Substitutions in a minibinder against a halobacterial BolA family protein

The target is a BolA family protein from Halobacteria.

Target sequence: MDSAEVEAQIESEIPDATATVSLPRTPDENHEDSHFAAVIVSPAFENKSLVEQHELVYDALGDAMTTEIHALEMKTYTPDEYDQTASVE

Starting minibinder sequence: NPGERAIRERKLLVKKATLLIKAYRKAKKILKKDDNKRQLDTVKAKLMKAIKNNDLKFFLVVGKLMETFLKGVMTEKEYAGIADIFAKFLQ

This is the structural model for those sequences.
């Protein structure tokens, strides 16, 4: 899978989600081609613990987490939380 | 050899379980907020269920979830103390 396919699967399975998927900021191995970093924003994360939010993403990716994706770093936000990170004033 | 595959998968599960229990114990001492400790205990319970069921695939997914959670709640300095364990886990 590439980053766009990971984004599409997250967005298709999690309601009203926006996923931005890339390689990790510090790739240190030339064979880390299945490592991804994701920022996911969705109202589905409201009233959920961080573990529960991450579980939703892992469930959305399904078998890909065992076969296609070696590592996934992620940050999950509700829309209000994400707006606060962008609106530091 | 299906029997040999099952033995190899069990050995891998035990090896990776040892790593993640070590990470759990270290993280439990580092985390300060009770909610983060409670969430970590939820993850440990899932790891133990995977071990009980001899379910390597589920164990690996939960182990990745544990890393993601800890990276999200620990500072970079705190996480540096357990990063090696997760590097070995992901190998």
């Amino acid at each position: 899978m590439d980053s766009a396919e990971v984004e599409a699967q997250i967005e298709s399975e999690i309601p009203d989600a926006t996923a931005t998927v890339s390689l990790p900021r510090t790739p240190d191995e030339n064979h880390e081609d299945s490592h991804f970093a994701a920022v996911i924003v969705s109202p589905a994360f409201e009233n959920k613990s961080l573990v529960e939010q991450h579980e939703l993403v892992y469930d959305a990716l399904g078998d890909a987490m065992t076969t296609e994706i070696h590592a996934l770093e992620m940050k999950t936000y509700t829309p209000d939380e994400y707006d606060q990170t962008a609106s530091v004033e | 050899n299906p029997g040999e595959r099952a033995i190899r998968e069990r050995k891998l599960l035990v090896k990776k379980a040892t790593l993640l229990i070590k990470a759990y114990r270290k993280a439990k001492k580092i985390l300060k907020k009770d909610d983060n400790k409670r969430q970590l205990d939820t993850v440990k319970a899932k790891l133990m269920k995977a071990i009980k069921n001899n379910d390597l695939k589920f164990f690996l997914v939960v182990g990745k979830l544990m890393e993601t959670f800890l990276k999200g709640v620990m500072t970079e300095k705190e996480y540096a103390g357990i990063a090696d364990i997760f590097a070995k886990f992901l190998q």

All structures and outcomes described here are computed rather than measured, with effects on binding inferred from models of each complex and an assessment of their interfaces.

The first variant carries F69V in binder helix 3, and its predicted effect is negative. Valine gives up much of the nonpolar surface of phenylalanine, but neither design can be placed reliably on the target, so no contact accounts for the difference. The starting design remains the baseline.

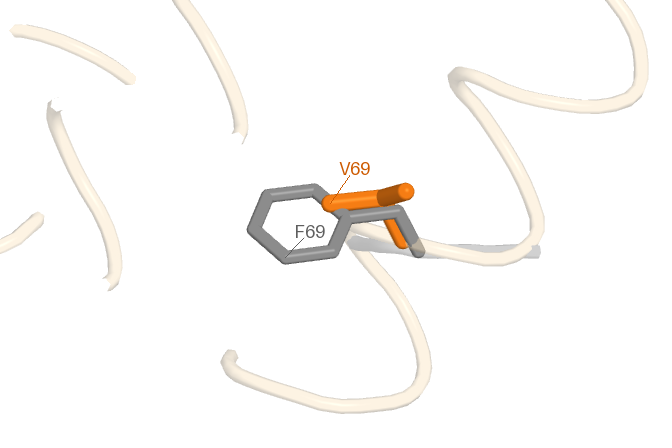
F69V, with the old binder laid onto the new pose, the old side chain in gray and the new one in orange; target residues, blue in close-ups, are too distant to be drawn here. Throughout, dashed lines are the polar contacts of just the one model drawn; the text goes by what most predictions agree on, which may be fewer bonds.

K57A, also in helix 3, underperforms the baseline in silico. It reduces a long, positively charged side chain to a methyl group. The binding mode is uncertain with either residue, which leaves the result unexplained, and K57 stays.

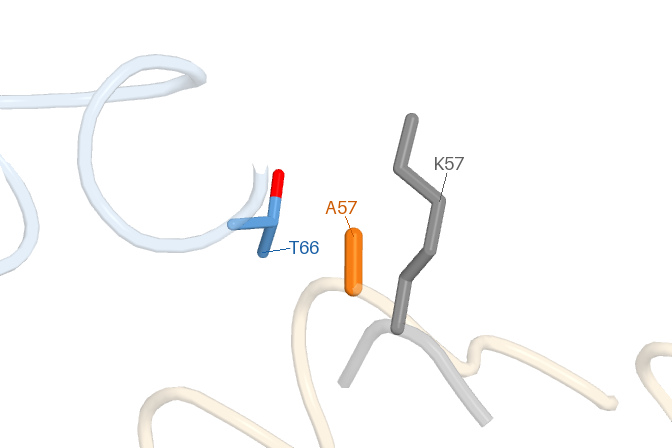
K57A, shown with target T66.

With K64L in helix 3, predicted affinity is lower. Leucine replaces a charged tip with a branched hydrocarbon, but the models settle on no trustworthy arrangement before or after the change, so the cause is unclear. The substitution is dropped.

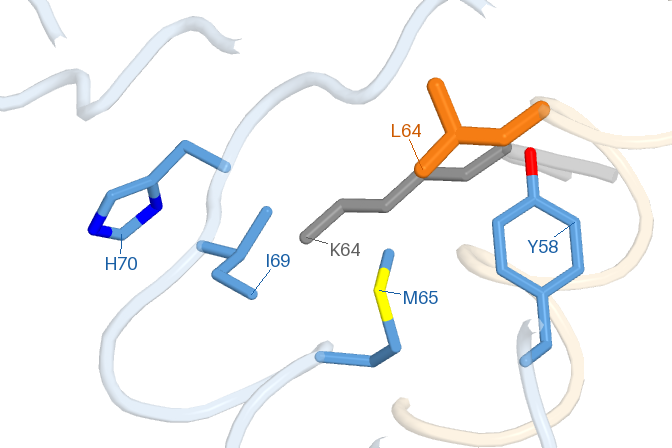
K64L, shown with target Y58, M65, I69 and H70.

K64Q, at the same position, is predicted to stabilize the complex greatly. The binder, previously without a reliable placement, now adopts a defined one. Q64 hydrogen bonds to the backbone of target H70 and L72 and rests against target Y58, with which its own backbone forms another hydrogen bond. A neutral amide can both donate and accept hydrogen bonds, which probably suits this exposed main chain better than lysine or leucine does. This variant becomes the baseline.

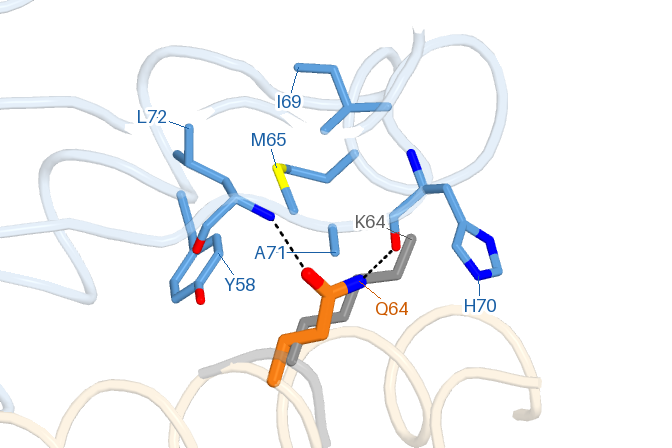
K64Q among target Y58, M65, I69, H70, A71 and L72.

Further along helix 3, G72N is computed to be highly favorable. Glycine only grazes target L50, whereas asparagine lies against target H54 and hydrogen bonds to the backbone of target M74, a strand residue. Binder T68 also adjusts, exchanging hydrogen bonds with target H54 and Y58 for packing against both rings and a hydrogen bond to the M74 backbone. The gain plausibly comes from fastening the helix to the target strand at a second point. G72N is carried forward with K64Q.

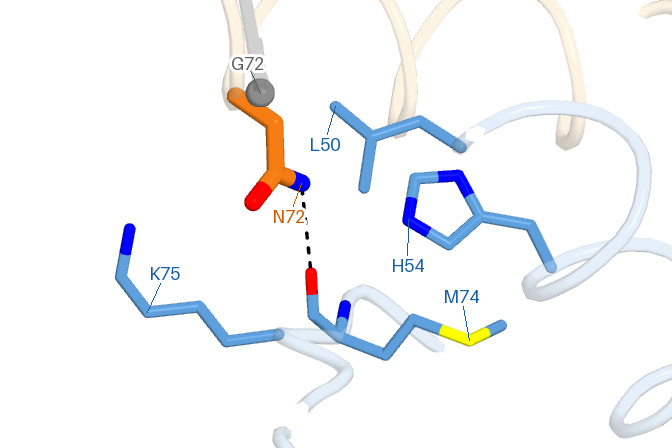
G72N with target L50, H54, M74 and K75.

Q64F lowers predicted affinity sharply. Phenylalanine keeps the backbone hydrogen bond to target Y58 and packs against target Y58, M65 and H70, but its ring cannot reproduce the hydrogen bonds from glutamine to the H70 and L72 backbone. A bulky, wholly nonpolar group seems a poor match for this site despite the added packing. The baseline keeps Q64.

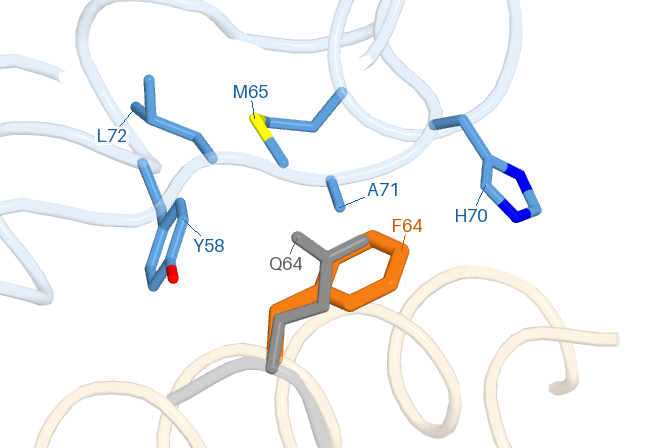
Q64F with target Y58, M65, H70, A71 and L72.

The predicted effect of N72E is strongly negative. In the baseline, asparagine contacts target H54 and the backbone of target M74, but with glutamate the binder has no dependable placement at all. Glutamate is longer, is charged and lacks a side-chain hydrogen bond donor, and any of these differences could disrupt the pairing with the strand. N72 is retained.

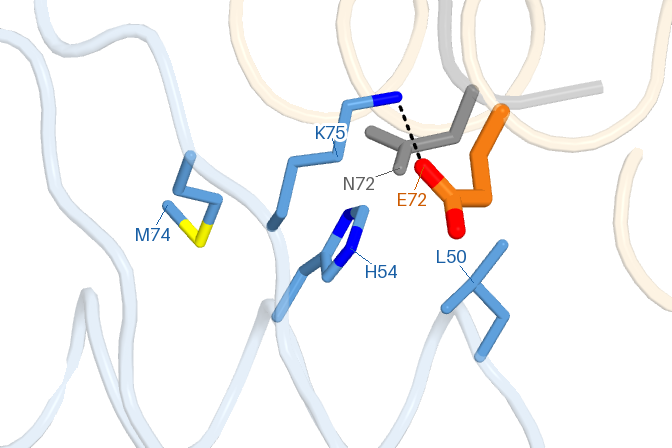
N72E, shown with target L50, H54, M74 and K75.

K57L is predicted to destabilize the complex. In this baseline, lysine lies against target D63 and forms a salt bridge with it, while leucine touches target T66 instead. A purely nonpolar contact appears to be an inadequate replacement for a polar side chain beside these two polar residues, and the variant is set aside.

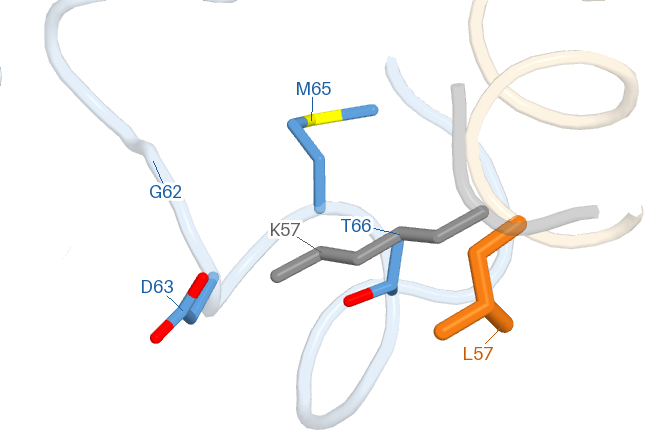
K57L near target G62, D63, M65 and T66.

E67R, a charge reversal in helix 3, outperforms the baseline in silico. Glutamate has no persistent partner on the target, whereas arginine forms a salt bridge with E73 on the target strand. Binder T68 and K71 also gain packing against E73. The benefit may come from the new ion pair, from removing a negative charge near an acidic residue, or from both. E67R joins K64Q and G72N in the baseline.

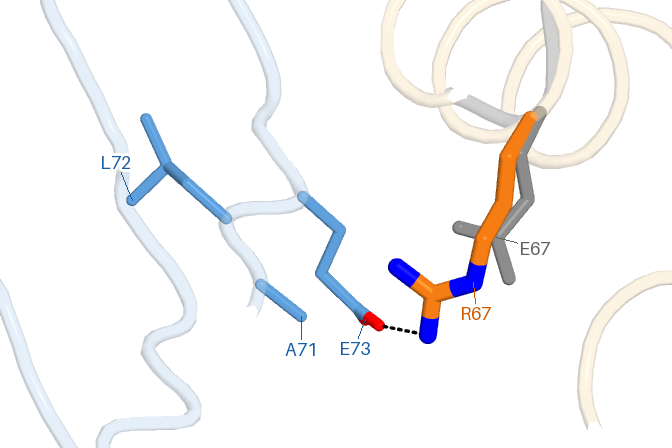
E67R beside target A71, L72 and E73.

Q64H leaves predicted affinity essentially unchanged. Histidine loses the hydrogen bonds to the backbone of target H70 and L72 and the contact with target A71, but keeps the backbone bond to target Y58 and packs against target Y58 and M65. Elsewhere, binder R67 picks up a hydrogen bond to the L72 backbone and binder L60 meets target T66, while binder T68 trades its packing for a hydrogen bond to target H54. These adjustments may offset the losses, and the contrast with phenylalanine suggests that a ring is tolerated here if it is polar. Q64 stays in the baseline.

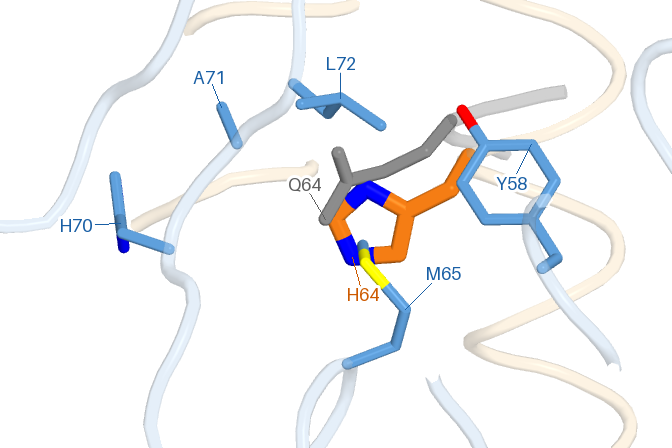
Q64H among target Y58, M65, H70, A71 and L72.

V61A in helix 3 is computed to be highly unfavorable. Valine rests against target Y58, whereas alanine holds no lasting contact. Binder Q64 also loses its contacts with target A71 and L72, and binder K46 no longer packs against target E55. New hydrogen bonds from binder Q39, R67 and T68 do not make up the difference. The bulk of valine probably helps to seat the helix so that other residues meet their partners, and V61 is kept.

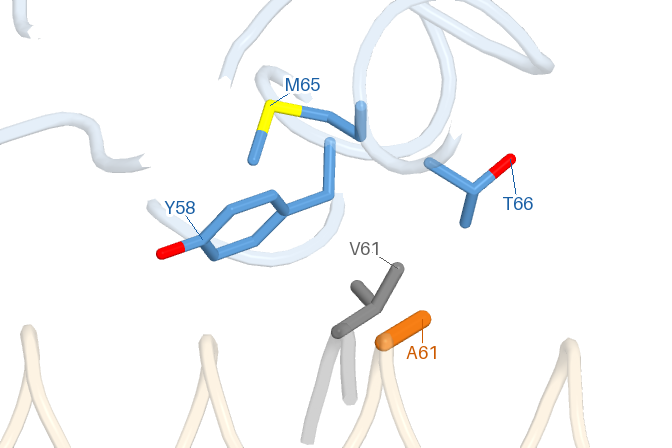
V61A with target Y58, M65 and T66.

In binder helix 2, V43L underperforms the baseline by a wide margin in silico. Both side chains touch target V51, but with leucine, packing is lost between binder L65 and target V51, binder K46 and target E55, and binder T68 and target Y58. The longer side chain may act as a wedge where valine already fills the available space. The baseline is unchanged.

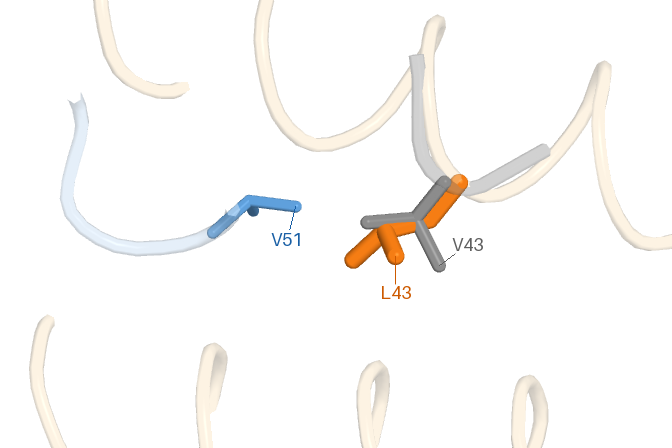
V43L next to target V51.

The predicted effect of R67H is neutral. The salt bridge from arginine to target E73 gives way to a glancing contact with the same residue. Since this costs little, the earlier gain at position 67 may owe more to the removal of glutamate than to the ion pair itself. R67 is retained.

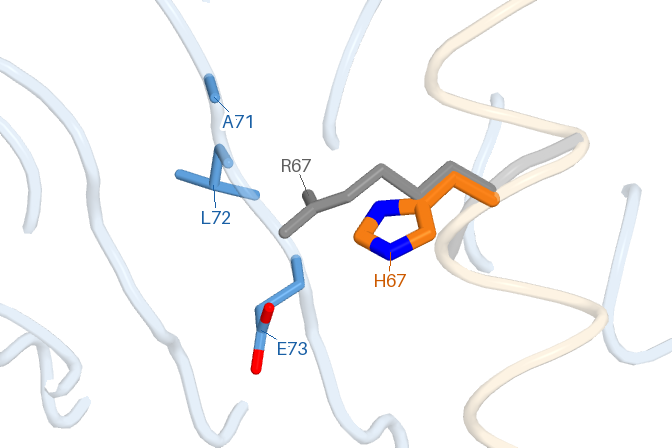
R67H beside target A71, L72 and E73.

With Q39V in helix 2, predicted affinity is much lower. Glutamine fits against target S49 and V51 and hydrogen bonds to the backbone of target L50 and V51, where a loop leads into a helix. The valine variant cannot be positioned with confidence. Backbone amides at the start of a helix often need an outside acceptor, and a short, nonpolar side chain offers none, which may explain the loss. Q39 stays.

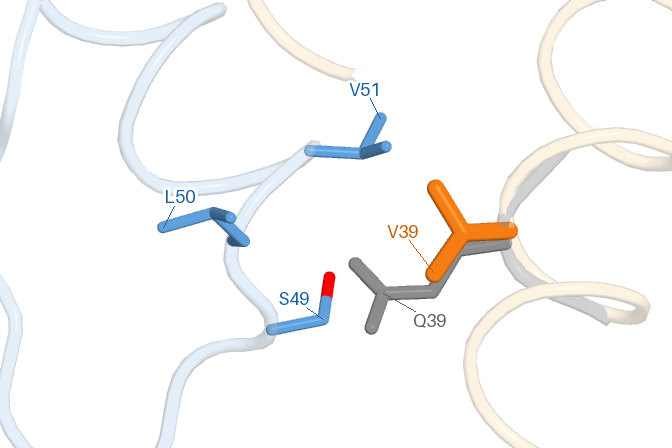
Q39V, with the variant laid onto the earlier design's pose and target S49, L50 and V51 drawn.

K57H performs about as well as the baseline in silico. In the current baseline, lysine leans on target T66 and no longer shows the salt bridge to target D63. Histidine keeps the T66 contact and adds hydrogen bonds to T66 and the backbone of target M65, while binder L60 also reaches T66. The extra contacts bring no clear benefit, so K57 remains. Taken with the alanine and leucine variants, this suggests that polarity matters more here than one particular partner.

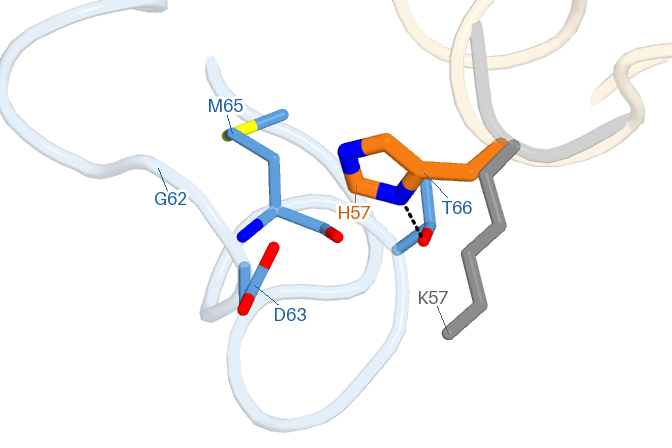
K57H near target G62, D63, M65 and T66.

T68M in helix 3 is predicted to destabilize the complex severely. Threonine nestles among target H54, Y58 and E73 and hydrogen bonds to the backbone of target M74. Methionine touches H54, E73 and M74 but loses the hydrogen bond and the Y58 contact, and binder Q64 parts from target A71. The site appears to suit a compact side chain with a hydroxyl group, and T68 is kept.

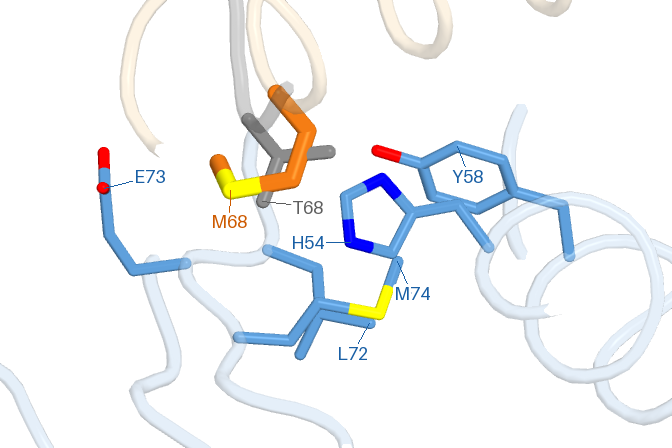
T68M among target H54, Y58, L72, E73 and M74.

Q64D is computed to be unfavorable. Aspartate preserves the contacts with target A71 and the L72 backbone and engages target Y58 more extensively, but the hydrogen bond to the backbone of target H70 disappears. Binder L65 and T68 each gain one contact and lose another, and binder N72 stops packing against target H54. The shorter, charged side chain may fit this stretch of main chain less well than glutamine or histidine. The substitution is not adopted.

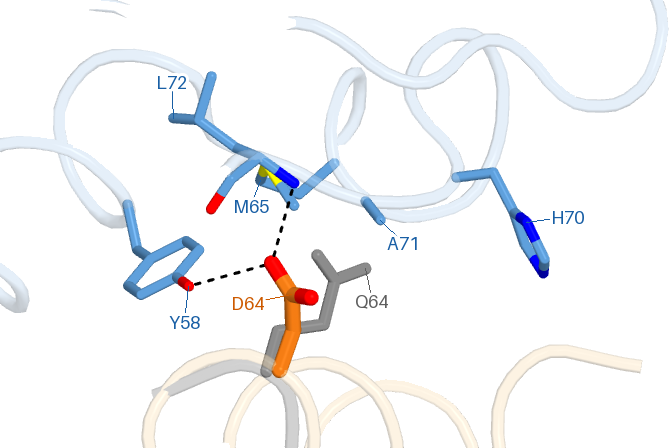
Q64D with target Y58, M65, H70, A71 and L72.

The best design overall combines K64Q, E67R and G72N. It has a confidently modelled interface, and its predicted affinity is far higher than that of the starting design.

Final sequence: NPGERAIRERKLLVKKATLLIKAYRKAKKILKKDDNKRQLDTVKAKLMKAIKNNDLKFFLVVGQLMRTFLKNVMTEKEYAGIADIFAKFLQ

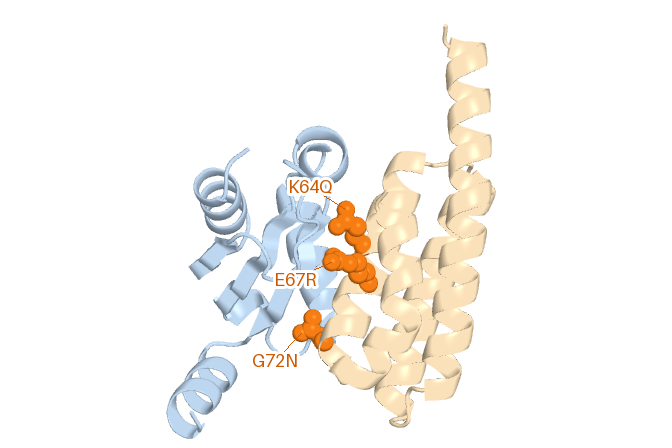
The final complex, with the target in pale blue, the binder in pale orange and the side chains that differ from the start as orange spheres.

The predictions favor a binder whose helix 3 offers neutral hydrogen-bonding groups to the target backbone from H70 to M74: glutamine at position 64, where histidine does about as well, threonine at 68 and asparagine at 72. From helix 2, binder Q39 similarly engages the backbone of target L50 and V51. Nonpolar side chains cover the target helix, with binder V43 against target V51 and binder V61 against target Y58, and valine is preferred over the alternative tried at each. Binder L65 and F69 pack along the same helix, although L65 is untested and F69 is varied only in a design with an uncertain binding mode.

Around these contacts, binder K46 pairs with target E55, and binder R67 and K71 pair with target E73. Position 67 accepts arginine or histidine, and position 57 does best with lysine or histidine. The models disfavor acidic residues at binder positions 64, 67 and 72, lysine at 64, glycine at 72, added bulk at 43, reduced bulk at 61, and nonpolar replacements at 39, 57, 64 and 68.